# Side-chain requirements of a minibinder against an AraC effector-binding domain

The starting design is a helical minibinder of 65 residues, modelled against an AraC effector-binding domain-containing protein from *Clostridium* sp. CAG:169.

Target sequence: MFSFFRKKSPFTVVVKEFDHSRFAAGMEVTTDKHDYRKDVTALQQTFQSKRSLLKEPSNPSGTLVATSLPDEQGHFSYFVGDLVDSSEQEEELLVKELPVGAYAQINVDFKDPSGLTLAVAKAKNYFFNKWLPDSGYEVLPGIESYELYDRRSRIKLASMLLIFPLRKK

Starting binder: MTEEEEILEELISLIKTIARYPSPSVAKKSPEQVVKGFKEYFGEKTKNEEFIDSLMELLLKELFE

Co-folded model of the target and the binder:
């Protein structure tokens, strides 16, 4: 029996439980809204040149992007790394852990690069303002939001997985 | 509340979301790419082109200035 109506959002939030840690190995920079575009571009170029250092890249592959919340001065971290099956990596690489627990996941599709900003903004707006308040969850304090890109999706389908670590209220 | 007031409230909410929750995917986009996407979206909601142009001015100011 199907009984809902007046659904106004194209977004579906899936809560997924993980009983194991996941890891990404990559690089990080501290930035702000004024330097963000420059710093992200530079970091991604540097990381690309260092991808050969990765040990045990995951299958299926993925690139994880993590950003922290801005501090009082508007500074935040930006991380880019690839999913790996081992936390033991070369010292030039920073390892981020997605710890055991619950995660909200939203698949965000976009037509082309010009639609990405809007699609992400709409998804985050829906999550924080509509879904999260009535969910029984809160986002883990101090935990960055995550964007996960499947490398193959860049060739065939333009999509991204928005990920928020959760805890119960 | 008018259609245009609702559209403006939506844009403001989206801008606040971008500012509070920075996204690297947004950081790499040119002003022209961002305007194209938002303009197409709001063009589906209203035919008031002058109003849409004013929304794009606000968007660019808040995201790139």
């Amino acid at each position: 029996m199907f009984s809902f109506f007046r659904k106004k959002s194209p977004f579906t939030v899936v809560v997924k439980e993980f009983d194991h840690s996941r890891f990404a190995a990559g690089m990080e920079v501290t930035t702000d809204k004024h330097d963000y575009r420059k710093d992200v571009t530079a970091l991604q170029q540097t990381f690309q040149s260092k991808r050969s250092l990765l040990k045990e890249p995951s299958n299926p592959s993925g690139t994880l992007v993590a950003t922290s919340l801005p501090d009082e001065q508007g500074h935040f971290s930006y991380f880019v790394g690839d999913l790996v099956d081992s936390s033991e990596q070369e010292e030039e690489l920073l390892v981020k852990e997605l710890p055991v627990g619950a995660y909200a996941q939203i698949n965000v599709d976009f037509k082309d690069p010009s639609g990405l900003t809007l699609a992400v903004a709409k998804a985050k707006n829906y999550f924080f303002n509509k879904w999260l308040p009535d969910s029984g969850y809160e986002v883990l304090p101090g935990i960055e939001s995550y964007e996960l890109y499947d490398r193959r999706s860049r060739i065939k389908l333009a999509s991204m997985l928005l990920i928020f670590p959760l805890r119960k209220k | 509340m008018t259609e245009e007031e609702e559209i403006l409230e939506e844009l403001i909410s989206l801008i606040k979301t971008i500012a509070r929750y920075p996204s690297p995917s947004v950081a790499k986009k040119s002003p022209e790419q961002v305007v194209k996407g938002f303009k197409e979206y709001f063009g589906e909601k209203t035919k008031n082109e002058e109003f849409i142009d004013s929304l794009m001015e606000l968007l660019l100011k808040e995201l790139f200035e």

The binder's first helix lays Leu14, Thr17 and Ile18 along the target helix bearing Ala121 and Asn125. The following loop and second helix reach a surface that includes target Tyr36, Val65, Phe76, Tyr78 and Glu147, while the third helix brings Phe38 and Tyr41 against target Leu118.

No experiment stands behind these structures or binding outcomes; all are computed predictions. Each mutant is made from, and compared with, the best design so far, called the reference.

## 1. Glu40Pro

Computationally, the binder carrying Glu40Pro binds less favorably than the reference. Neither residue at this third-helix position keeps a steady contact with the target, but binder Val34 loses target Thr117, and binder Lys36 loses its hydrogen bond to target Ser114. Proline lacks the amide hydrogen that helical bonding needs, so it may distort the helix that presents these residues.

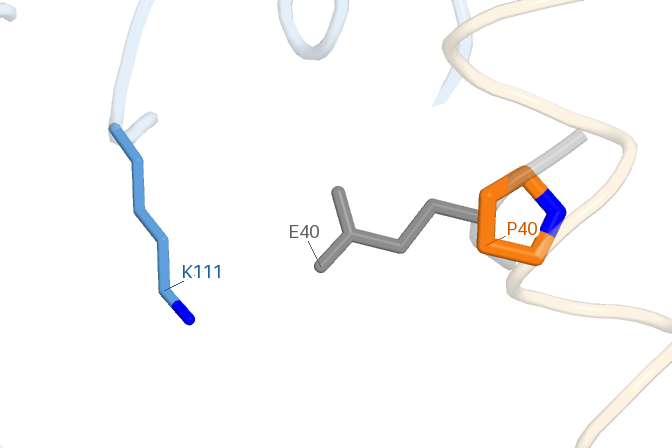
Glu40Pro near target Lys111, with the old side chain in gray, the new one in orange and the target in blue. Only one of the repeated predictions is pictured each time, with dashes for its possible hydrogen bonds; a bond that most other predictions lack is treated as absent in the text.

## 2. Thr17Ser

With Thr17Ser, the binder's predicted hold on the target is essentially unchanged. Like threonine, serine lies against target Lys124 and Asn125 and hydrogen-bonds to the latter. The extra methyl group of threonine therefore seems dispensable at this first-helix position. The reference keeps Thr17.

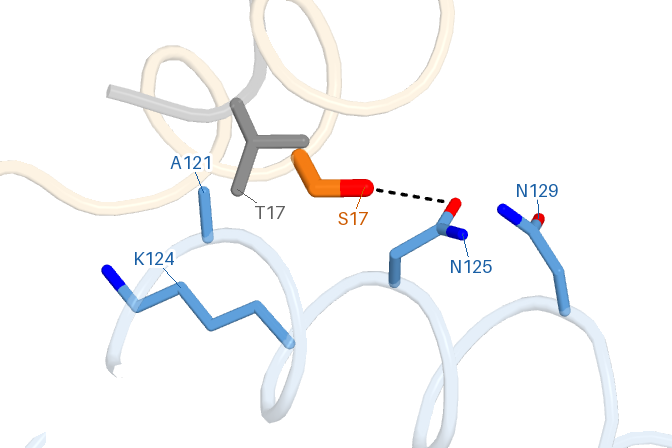
Thr17Ser with target Ala121, Lys124, Asn125 and Asn129.

## 3. Phe38Glu

Relative to the reference, Phe38Glu greatly weakens the modelled association. In the third helix, phenylalanine rests against target Thr117 and Leu118. Glutamate still touches Leu118, hydrogen-bonds to the backbone of both residues and forms a salt bridge with target Lys122. These polar bonds probably cannot repay the loss of the ring and the cost of stripping water from a charged group.

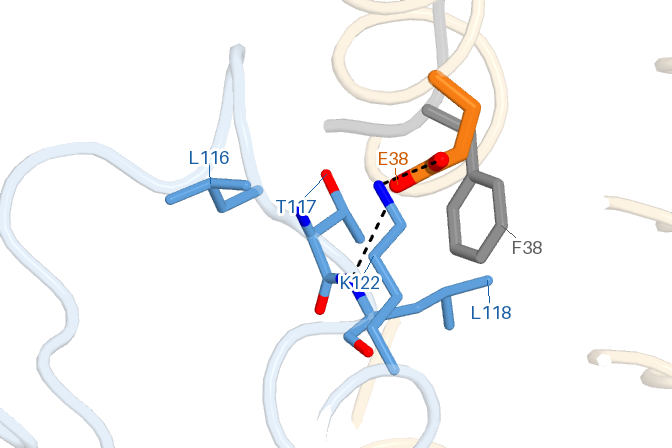
Phe38Glu with target Leu116, Thr117, Leu118 and Lys122.

## 4. Arg20Phe

The Arg20Phe mutant has a lower predicted affinity than the reference. At the end of the first helix, arginine only grazes target Leu69 and Pro70, and phenylalanine grazes Pro70 alone. Such marginal contacts do not explain the result, although a largely exposed site might suit a charged side chain better than a hydrophobic ring.

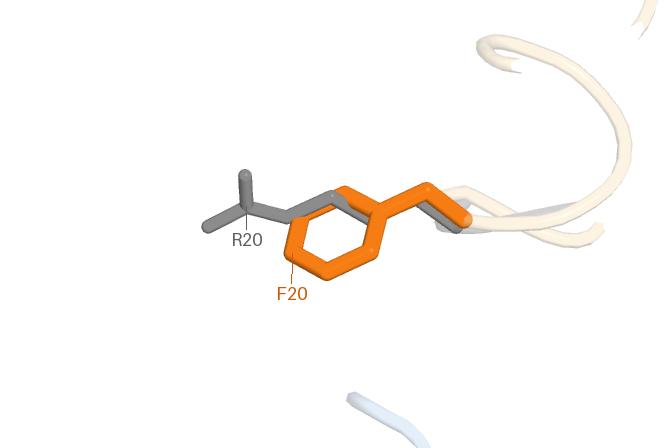
Arg20Phe, with no target residue near enough to be drawn.

## 5. Phe38Val

Phe38Val makes computed binding much weaker. Where the ring meets both target Thr117 and Leu118, valine scarcely reaches Leu118. Hydrogen bonds from binder Lys28 to target Gln44 and from binder Lys36 to target Ser114 also disappear. Hydrophobic character alone appears insufficient here, perhaps because the short, branched side chain cannot span the gap.

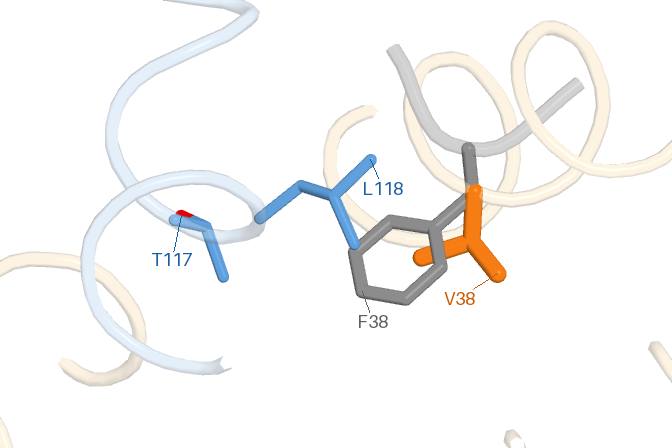
Phe38Val with target Thr117 and Leu118.

## 6. Ser25Ala

The Ser25Ala mutant is expected to bind about as well as the reference. Alanine preserves the contact of this second-helix position with target Leu116, adds one with Val120 and makes a backbone hydrogen bond to Thr117. The additions bring no clear advantage, which suggests that either small residue fits. Serine is retained.

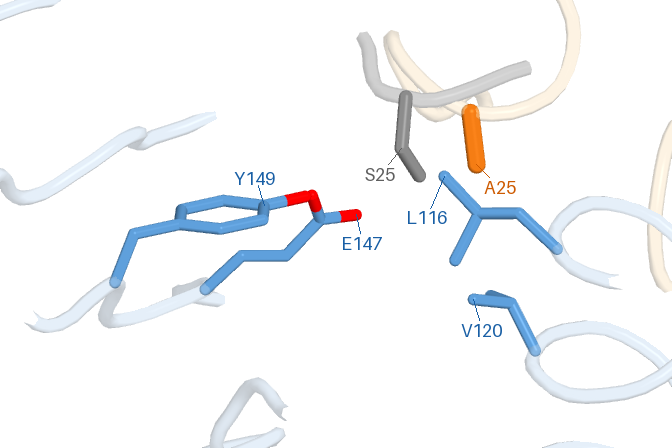
Ser25Ala with target Leu116, Val120, Glu147 and Tyr149.

## 7. Tyr21Leu

In the calculation, the binder carrying Tyr21Leu binds less favorably than the reference. From the loop after the first helix, tyrosine leans on target Leu69 and Phe128. Leucine keeps the backbone hydrogen bond to target Lys124 but lies against Lys124 and Glu144 instead. Exchanging hydrophobic partners for charged ones is a plausible cause of the decline.

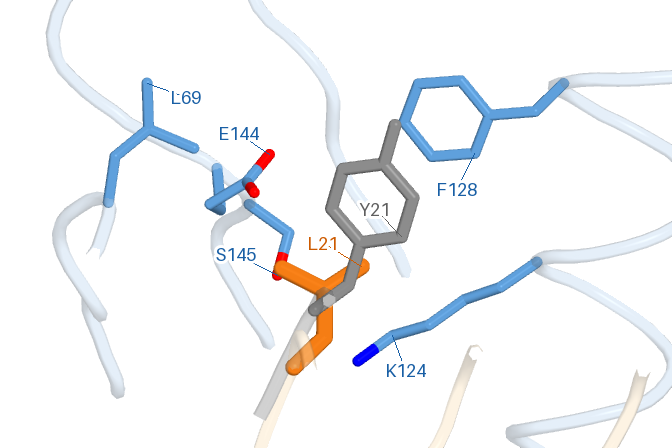
Tyr21Leu with target Leu69, Lys124, Phe128, Glu144 and Ser145.

## 8. Pro24His

With Pro24His, the modelled hold on the target tightens greatly, and this mutant becomes the reference. Proline, at the start of the second helix, touches target Val65, Tyr78 and Glu147 without hydrogen bonding. Histidine keeps Val65, reaches target Tyr149, hydrogen-bonds to Tyr78 and makes a backbone hydrogen bond to Glu147. Its flat, polar ring seems well matched to a site that is both aromatic and polar.

The neighboring residues adjust and may contribute. Binder Ser23 trades its hydrogen bond to target Glu147 for a backbone one to target Tyr36, and binder Ser25 gains a hydrogen bond to target Thr117.

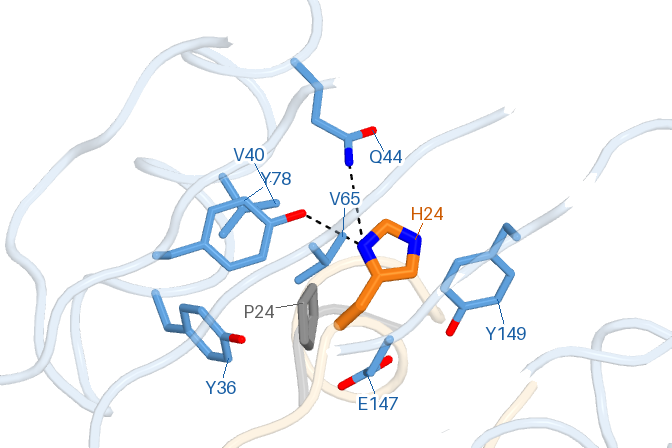
Pro24His with target residues including Val65, Tyr78, Glu147 and Tyr149.

## 9. Ser25Phe

Relative to the new reference, Ser25Phe sharply weakens the predicted association. Phenylalanine stays against target Leu116 and reaches Tyr149, but gives up serine's contact and hydrogen bond with Thr117. Binder Val26 also loses its backbone hydrogen bond to target Arg37. Since alanine is tolerated, albeit in the earlier reference, excess bulk is the likelier explanation than the missing hydroxyl.

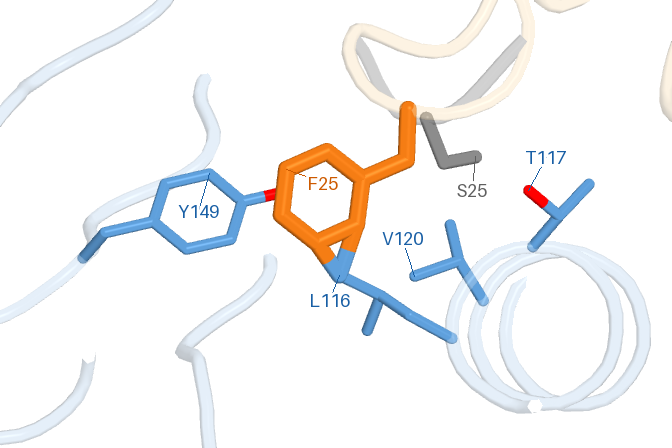
Ser25Phe with target Leu116, Thr117, Val120 and Tyr149.

## 10. Phe38Leu

For Phe38Leu, computed affinity is far lower than for the reference. The mutant cannot be placed reliably on the target, so what replaces the ring's contacts with target Thr117 and Leu118 is unknown. Taken with glutamate and valine, the outcome suggests that this position depends on the size or flat shape of phenylalanine.

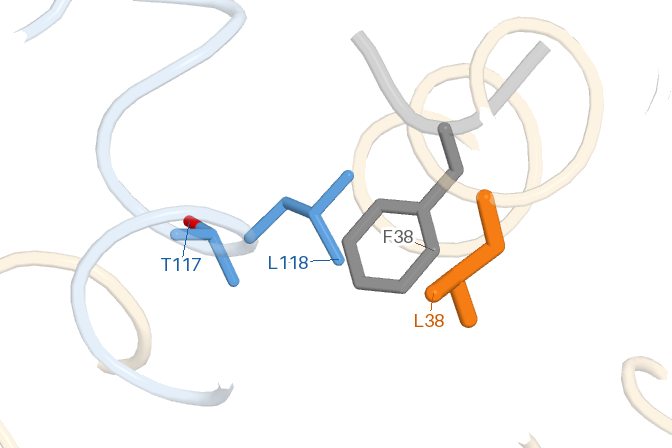
Phe38Leu with target Thr117 and Leu118.

## 11. Lys29Leu

Lys29Leu makes predicted binding stronger and joins Pro24His in the reference. In the loop after the second helix, leucine retains lysine's backbone hydrogen bond to target Arg37 and its contact with Pro113, but no longer touches Leu116. Elsewhere, binder Val26 gains a contact with target Tyr36, while binder Pro22 loses a backbone hydrogen bond to target Lys124. These exchanges do not clearly explain the gain; removing a positive charge near target Arg37 may help.

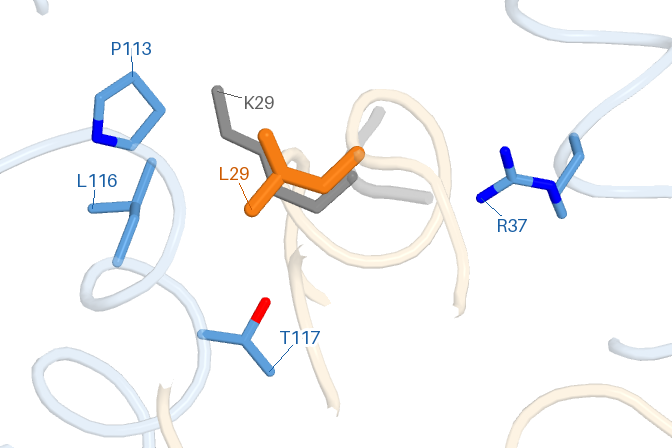
Lys29Leu with target Arg37, Pro113, Leu116 and Thr117.

## 12. Ala27Ser

The Ala27Ser mutant and the reference are predicted to bind about equally. Both side chains sit against target Tyr36 and Val40 from the second helix. There appears to be room for a hydroxyl, but it finds no hydrogen-bond partner on the target, and alanine stays.

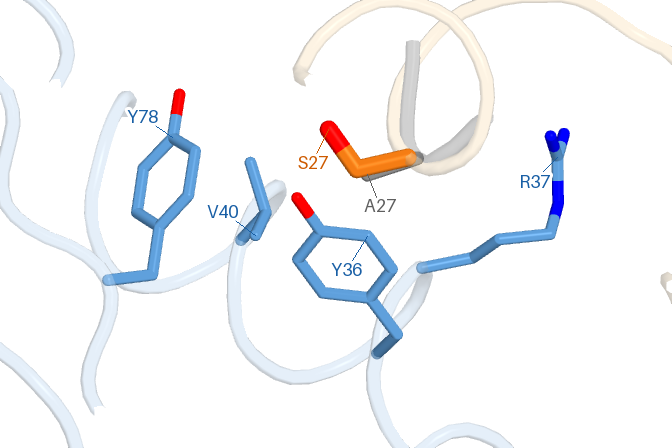
Ala27Ser with target Tyr36, Arg37, Val40 and Tyr78.

## 13. Ser13Glu

Computationally, the binder carrying Ser13Glu binds comparably to the reference. In the first helix, serine hydrogen-bonds to target Asn125, whereas the longer glutamate bonds to target Asn129. One polar contact apparently substitutes for the other, and the mutation is not carried forward.

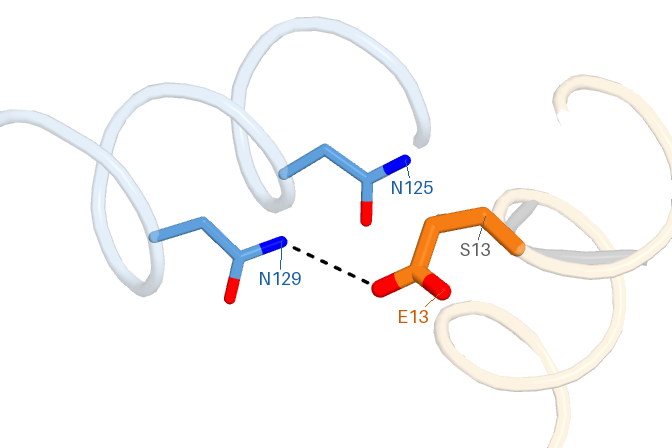
Ser13Glu with target Asn125 and Asn129.

## 14. Ala27Leu

With Ala27Leu, the modelled hold on the target loosens greatly. Leucine keeps alanine's contacts with target Tyr36 and Val40 and extends to Phe76 and Tyr78. However, backbone hydrogen bonds from binder Ser23 to target Tyr36 and from binder Val26 to target Arg37 are lost, as is the bond from binder Thr17 to target Asn125. Despite some gains elsewhere, the larger side chain probably wedges the second helix out of position.

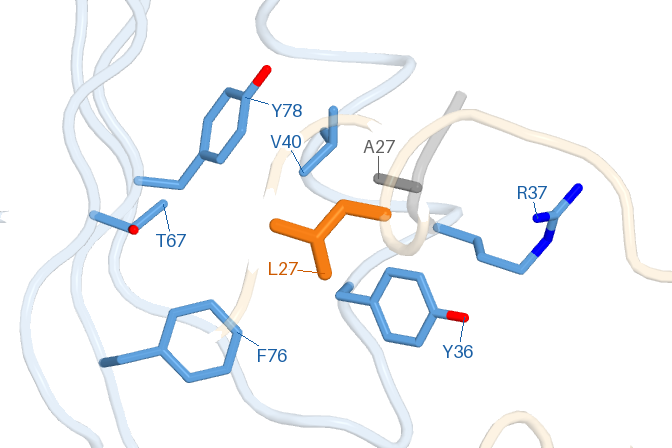
Ala27Leu with target Tyr36, Arg37, Val40, Thr67, Phe76 and Tyr78.

## 15. Ser13Thr

Relative to the reference, Ser13Thr does not appreciably alter the computed association, and it is not retained. Threonine only brushes target Asn125, which loses its hydrogen bonds to binder positions 13 and 17. Binder Pro22 regains its backbone bond to target Lys124. Either this compensates, or the bonds to Asn125 contribute little.

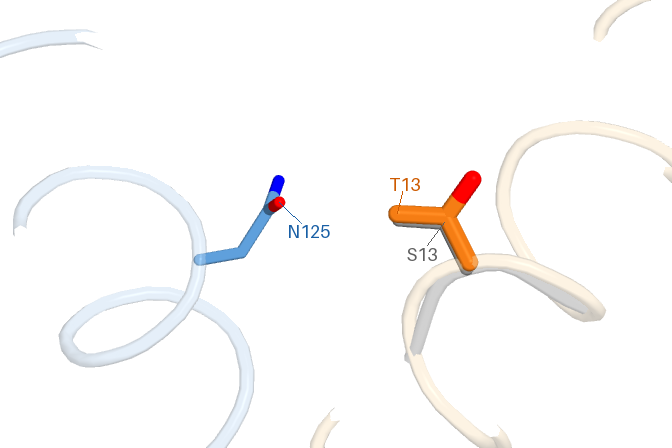
Ser13Thr with target Asn125.

## 16. Pro22Lys

The Pro22Lys mutant is expected to bind less well than the reference. In the loop before the second helix, proline nestles among target Tyr36, Pro70 and Phe76. Lysine keeps only Phe76 of these, although it preserves the backbone hydrogen bond to target Thr67 and adds one to Lys124. Proline's compact ring probably provides both nonpolar contact and a stiffer loop.

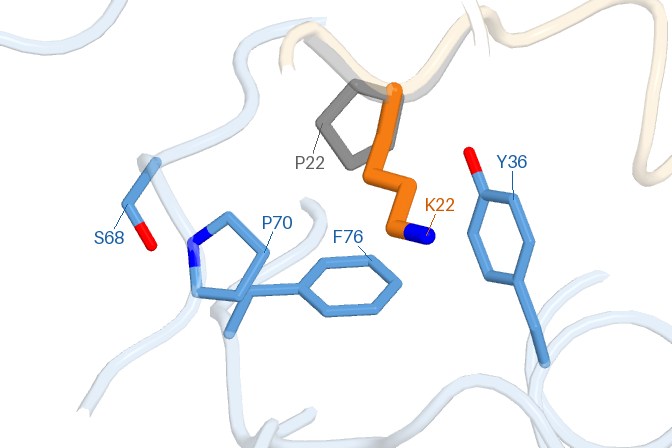
Pro22Lys with target Tyr36, Ser68, Pro70 and Phe76.

## The final design and what the target favors

The best design is Pro24His+Lys29Leu, which has a confidently modelled interface and is predicted to bind far better than the start.

Final binder: MTEEEEILEELISLIKTIARYPSHSVAKLSPEQVVKGFKEYFGEKTKNEEFIDSLMELLLKELFE

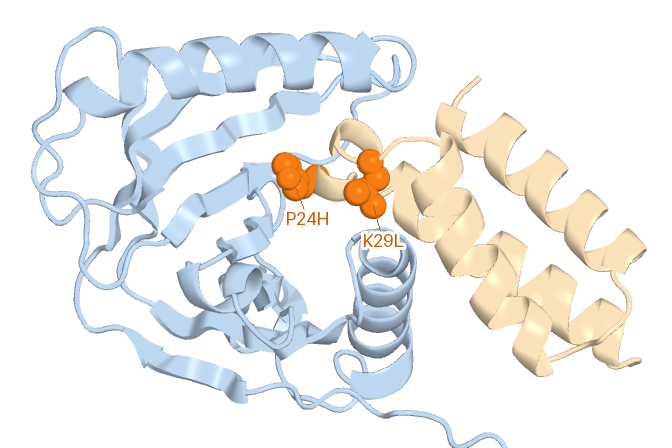
The final complex, with the target in pale blue, the binder in pale orange and the side chains of Pro24His+Lys29Leu as orange spheres.

The predictions favor an interface carried by binder positions 21 to 29 together with Phe38. Histidine at 24, offering a ring and hydrogen bonds to the site around target Tyr78, Glu147 and Tyr149, gives the largest gain, and leucine is preferred to lysine at 29. They also favor keeping three rings: Tyr21 against target Leu69 and Phe128, Pro22 against target Pro70 and Phe76, and Phe38 against target Thr117 and Leu118. Binder positions 25 and 27 call for small residues such as serine or alanine, while 13 and 17 tolerate the polar alternatives tried.

The same predictions argue against bulk at binder positions 25 and 27, aliphatic replacements at 21 or 38, and a negative charge at 38. Proline at 40 and phenylalanine at 20 are also disfavored, even though these positions make little or no contact. On this target, a side chain's fit to its site appears to matter more than the additional contacts it can reach.